The target was an HTH tetR-type domain-containing protein from Actinomycetes.

Target sequence: MARPRKFDETQALAAAMETFWRRGYEATSTRDLSDSTGLGQSSLYNAFGDKRELYLRALRHYYETHTAEQTAFLARPGPVKDRLRELMVRALDADLSDPDASGCFSINASVEIARSDDDVREEVRRHFTTVEQALAETIARGQRSGEISPEHSAGTLARQVLSTYYGLRVLARVHKDRNALLGVVESAVSAL

Starting binder sequence: MSFFSHISANRVARMSDEQLEILRRQFDDPGQYERVYAAAKAYQSAGPGDKRAKLDALARALQS

Structure prediction before any mutation:
Amino acid sequence: MARPRKFDETQALAAAMETFWRRGYEATSTRDLSDSTGLGQSSLYNAFGDKRELYLRALRHYYETHTAEQTAFLARPGPVKDRLRELMVRALDADLSDPDASGCFSINASVEIARSDDDVREEVRRHFTTVEQALAETIARGQRSGEISPEHSAGTLARQVLSTYYGLRVLARVHKDRNALLGVVESAVSAL
Amino acid sequence: MSFFSHISANRVARMSDEQLEILRRQFDDPGQYERVYAAAKAYQSAGPGDKRAKLDALARALQS
């Protein structure tokens, strides 16, 4: 029996990712996954393994799509402070426009499961480290150009910016005051 | 293409007018936003038998 085309698996995986992202791991049933992917339960099981394995695949897919998009954006040339501001503002507006208030899948996984599942913890660590490294490289570029003070290491500043950025992703799930949250973005960027 | 090019059609389909206005800021091309907005409204006003086709059209607008 021929296996499904790669394209079909990617569409199913993206749908599963969206379902886990919106509902969380525990609240997502196999029926929810069948409904969102359009696959019967045995087809879903055969393609991806059990619910836990599909969740890990969904996190990896998020890394290859959403996380990769962030790092690619940070790597673009141009004024670094504008780049950092735009990253945070676009993420804030994506979160504020989200009817499900789903936030960041990687952060959600870290809070829900990572303390009790070593594979999930390692995958989330990979997501966070990748964004932190991209921030450090971007900030270092700004230090070399004279845009950002070299007083503190790029690594330290990257961790500070990452903490602020992820904090905004969490706050935007429940805090609707866009101007207040933009104030945090501007304060963080101005401090560099 | 938008900064967040992986925006879900299912999420956009359920946005209020206020949420769609916030979403506008994700698009570098105002023409793309107008196509996405129109497709989202078409989905929201569609009868049950047309919802799938309208959702597909919204997905295409998000990739346009």

Nothing was tested in an assay, so every structure and every effect on binding here is a model's prediction.

## Variant 1: positions 11 and 26

When R to S at position 11 and Q to A at position 26 were introduced, the predicted complex was far weaker, and no reliable pose emerged. The binder's R11 had formed salt bridges with target E18 and D98 and rested against W21, while Q26 had hydrogen-bonded to the backbone of target R90. The short replacements probably could not reach these partners, though either could have caused the loss.

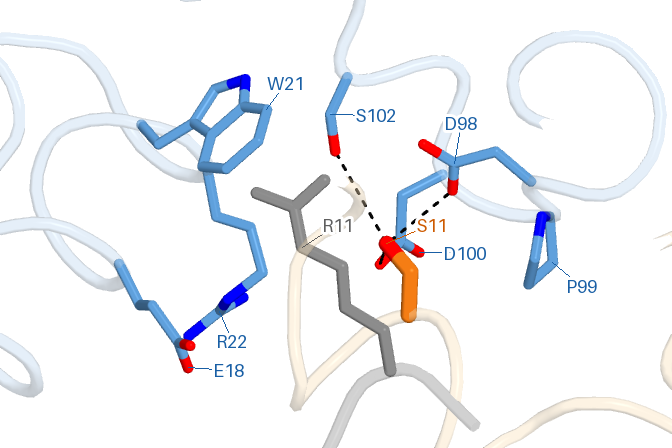
R11S near target E18, W21 and D98, with the old side chain gray, the new one orange and target residues blue. These views use one predicted model apiece and draw its polar contacts as dashes; only those that persist from model to model count as bonds in the text.

## Variant 2: positions 6 and 23

Introducing H to F at position 6 and L to F at position 23 left predicted binding about the same. Loop residue 6 moved from target T65 and H66 to Q70, R90, A91 and A94, and F23 leaned on target S97. However, the binder's F3 lost target L87, F4 lost A94, and S5 lost a hydrogen bond to E69. Gains and losses may have cancelled.

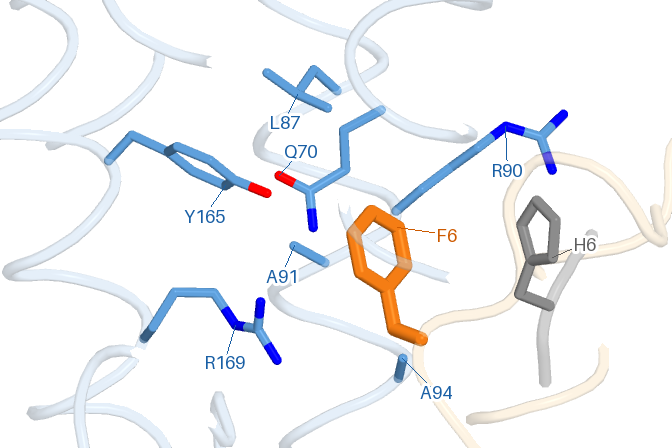
H6F near target Q70, R90, A91 and A94, with the old binder laid onto the new pose.

## Variant 3: position 23

With L to N at position 23, modelled affinity was lower than that of the working design, still the starting sequence. In helix 2, L23 had only grazed target S97, whereas N23 hydrogen-bonded to it. Elsewhere, the binder's F3 lost target F73 and Q19 lost P99, despite some new contacts. The hydrogen bond may not have repaid the cost of taking a polar group out of water.

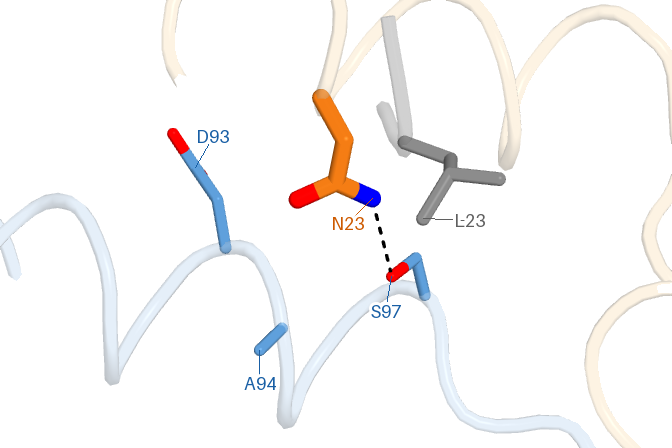
L23N beside target D93, A94 and S97.

## Variant 4: positions 2 and 26

The variant with S to R at position 2 and Q to M at position 26 was predicted to be neither stronger nor weaker. Residue 2 only brushed target E69 in either form. M26 gave up glutamine's hydrogen bond to the target R90 backbone and settled against D93 and A94, apparently an even trade.

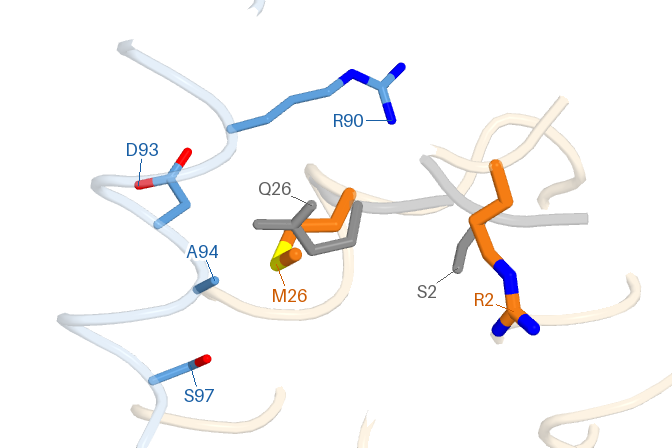
The Q26M and S2R variant, with target R90, D93, A94 and S97.

## Variant 5: positions 4 and 14

Following F to Y at position 4 and R to A at position 14, the binder was expected to bind far more weakly. F4 had lain against target R90, A91 and A94, but Y4 kept only A94, perhaps because its hydroxyl fitted poorly. A14 still touched target P99 but lost the salt bridge to D100. Relief from the nearby positive charge of target R22 and a new bridge from binder R25 to target D93 evidently did not compensate.

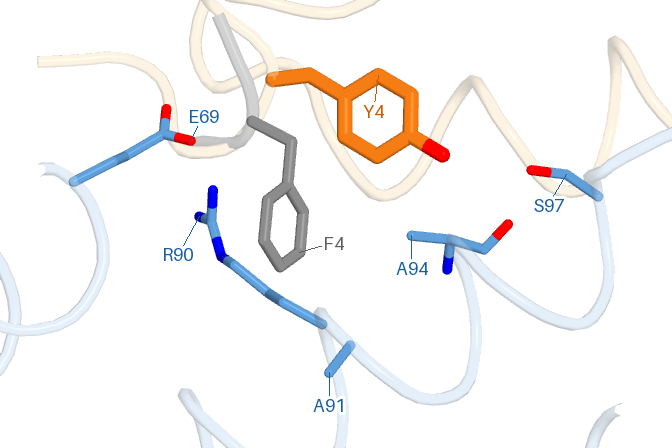
F4Y near target R90, A91 and A94.

## Variant 6: position 22

When I to V at position 22 was introduced, the modelled complex was weaker. I22, in helix 2, had touched target D93, L96 and S97. Valine, one carbon smaller, no longer reached L96, and that lost hydrophobic contact was a plausible cause.

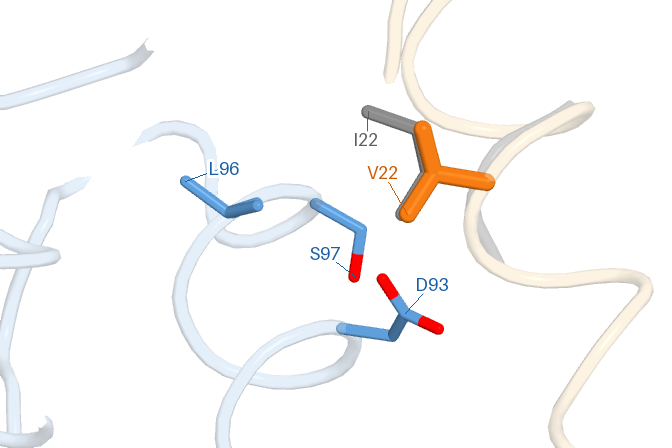
I22V beside target D93, L96 and S97.

## Variant 7: position 23

Introducing L to F at position 23 on its own raised predicted binding, and this became the working design. The contacts did not explain the gain: F23 only skimmed target S97, as leucine had, and the binder's M15 lost target P99. The result suggested that H to F at position 6 had offset a benefit in variant 2.

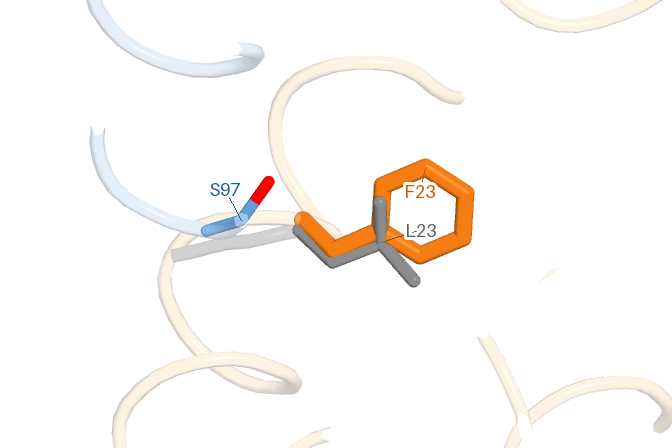
L23F beside target S97.

## Variant 8: position 15

With M to N at position 15, computed affinity fell far below that of the working design, and the model could not place the binder with confidence. M15, in the loop between helices 1 and 2, had rested on target S97. A shorter, polar side chain may have lost that contact or unsettled the loop.

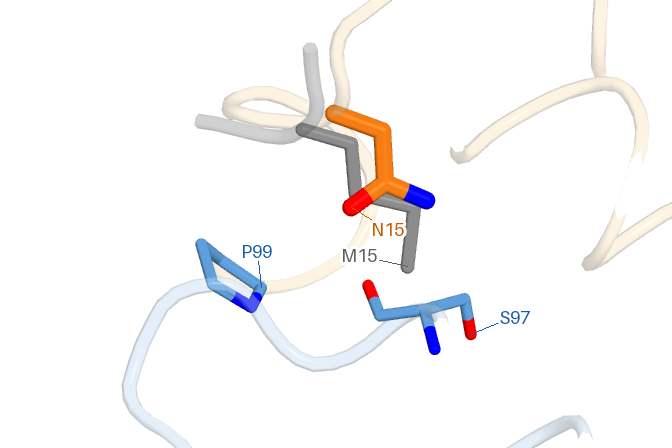
M15N near target S97 and P99.

## Variant 9: positions 3 and 23

The variant with F to L at position 3 and F to I at position 23 was predicted to be much the weaker binder. L3 kept target F73 and R90 but lost L87, while I23 remained at the margin of S97. The binder's R11, Q19 and R25 also lost contacts, although R25 gained a bridge to target D93. Losing either aromatic ring could have been responsible.

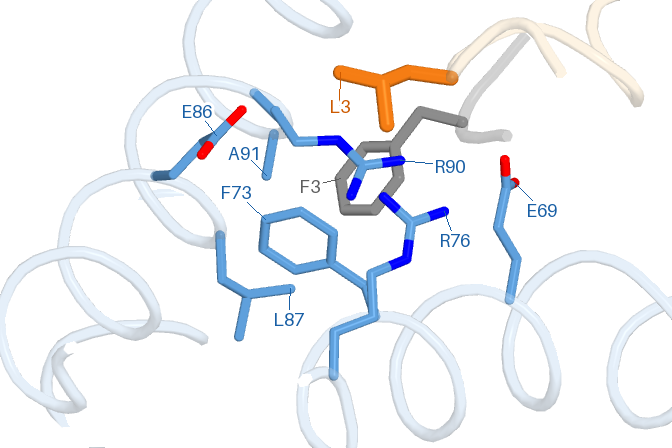
F3L near target F73, L87 and R90.

## Variant 10: position 23

Following F to T at position 23, modelled binding was far weaker. T23 hydrogen-bonded to target S97, while the binder's R11 lost a hydrogen bond to target S102. As with asparagine, bonding to S97 came with a worse result, suggesting that nonpolar bulk mattered more here.

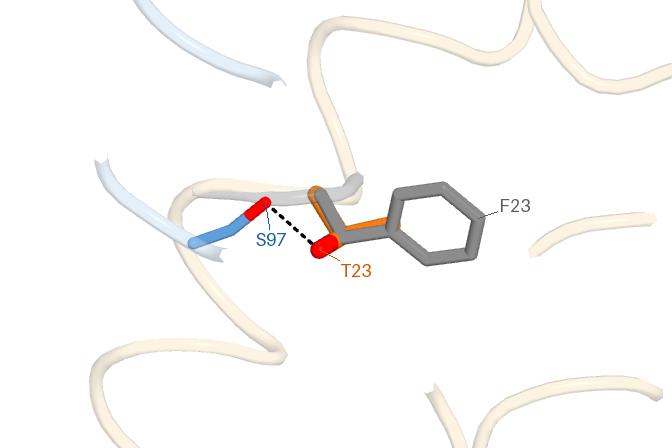
F23T beside target S97.

## Variant 11: positions 3 and 28

When F to H at position 3 and D to E at position 28 were introduced, the predicted complex was weaker. The more polar H3 left the hydrophobic target residues F73 and L87 and only brushed E69 and R90. E28 kept aspartate's charge but not its salt bridge to target R90, so length may have mattered. Binder R11 again lost target S102.

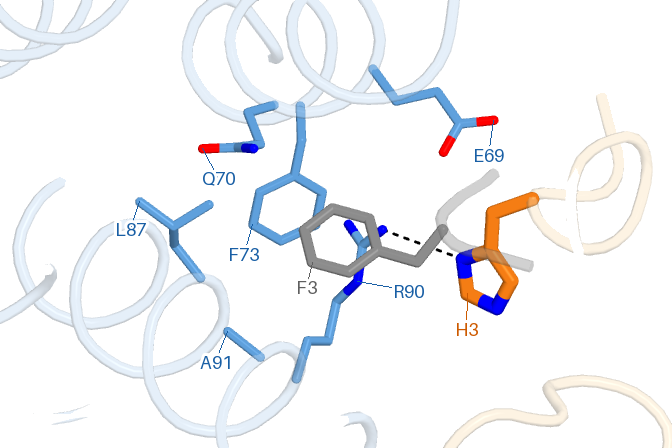
F3H near target E69, F73, L87 and R90.

## Variant 12: positions 25 and 26

Introducing R to N at position 25 and Q to L at position 26 raised predicted binding, and both joined F23 in the working design. R25 had lain against target R178, positive beside positive, whereas neutral N25 hydrogen-bonded to target D93. L26 covered target R90, D93 and A94 and hydrogen-bonded to R90 through its own backbone. Less repulsion and better packing may both have helped, but neither substitution was tested alone.

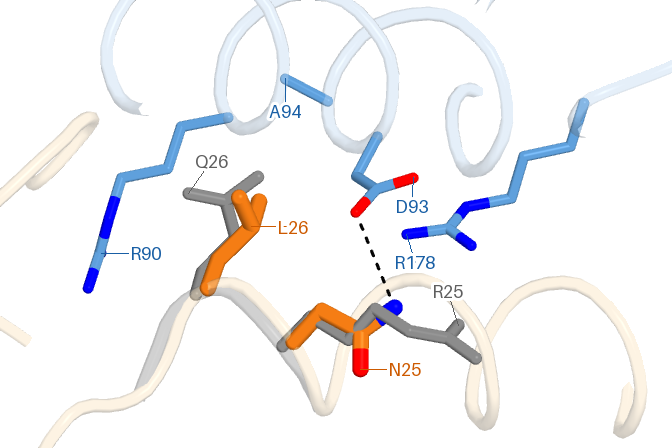
Q26L and R25N with target R90, D93, A94 and R178.

## Variant 13: positions 1 and 22

With M to R at position 1 and I to V at position 22, computed affinity was about the same as the working design's. Residue 1 made no lasting target contact, and V22 again lost target L96. New packing of binder N25 on target D93 and binder R11 on target D98 may have cushioned the loss this time.

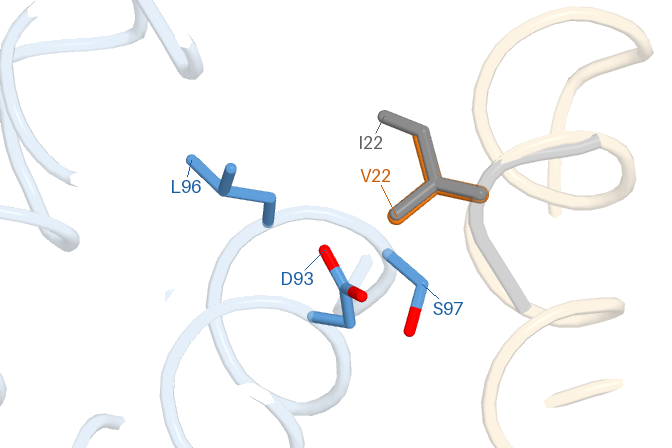
I22V with target D93, L96 and S97.

## Variant 14: positions 1 and 25

The variant with M to R at position 1 and N to H at position 25 was predicted to be neither stronger nor weaker. The backbone of R1 hydrogen-bonded to target R76. H25 exchanged the hydrogen bond to target D93 for packing against D93 and R178, so that bond appeared replaceable.

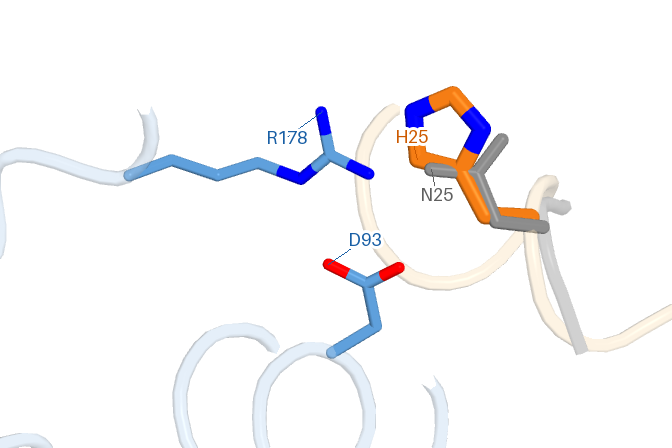
N25H with target D93 and R178.

## Variant 15: position 10

Following N to E at position 10, the binder was expected to bind about as strongly as before. This helix 1 residue had no persistent target contact in either form, which probably explained why the added charge mattered little.

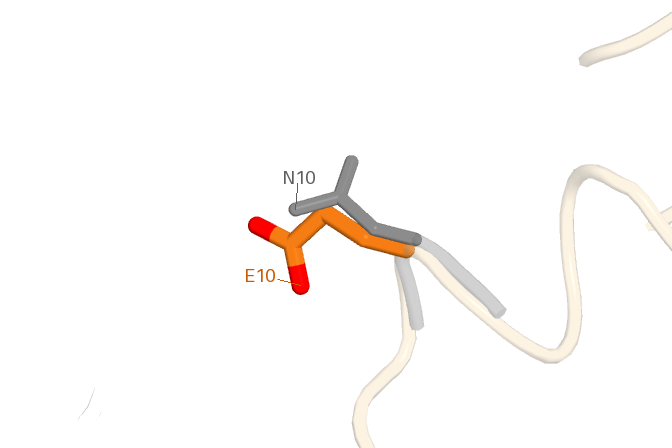
N10E, with no target residue close enough to be drawn.

## Variant 16: position 53

When A to R at position 53 was introduced, the modelled complex was essentially no different. The position lay in helix 4, and neither side chain engaged the target.

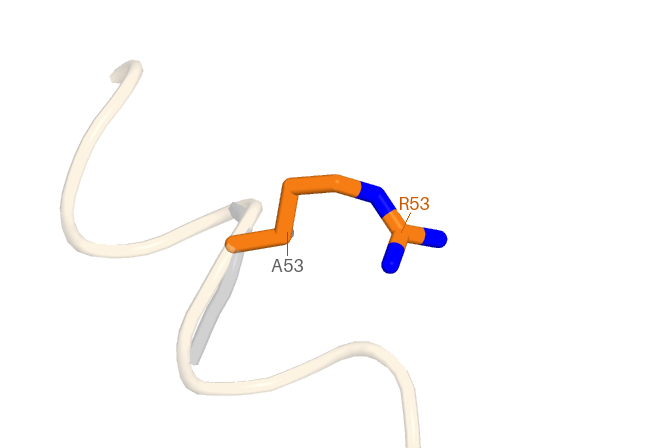
A53R, with no target residue near enough to show.

## The final design

Variant 12 was the best overall, carrying L to F at position 23, R to N at position 25 and Q to L at position 26. Its predicted binding was far better than the starting design's, and its interface was modelled with confidence.

Final sequence: MSFFSHISANRVARMSDEQLEIFRNLFDDPGQYERVYAAAKAYQSAGPGDKRAKLDALARALQS

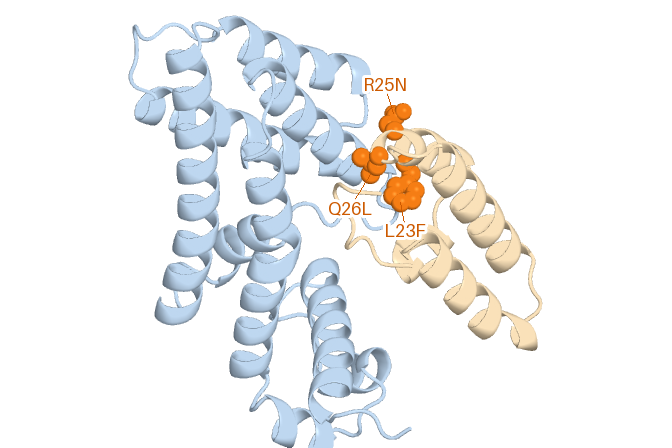
The final complex, with the target pale blue, the binder pale orange and side chains that differ from the start as orange spheres.

## What the predictions favored

In the binder's N-terminal loop, the predictions favored phenylalanine at position 3, against target F73, L87 and R90, and at position 4, against R90, A91 and A94. Beside them, S5 bonded to target E69 and H6 lay on T65 and H66. They also favored long, positive side chains at positions 11 and 14, facing target E18, D98 and D100, and a short acid at 28, facing R90. Evidence for these preferences came from paired substitutions.

Along the target stretch from R90 to S97, the predictions favored nonpolar side chains on the binder: methionine at 15, isoleucine at 22 (though valine was tolerated in one variant), phenylalanine at 23 and leucine at 26. The last was paired with a neutral residue at 25, near target D93 and R178.

The predictions argued against small polar residues at 15 or 23, even those that bonded to target S97, and against giving up the phenylalanines or salt bridges. Substitutions at binder positions 1, 2, 10 and 53 appeared to matter little.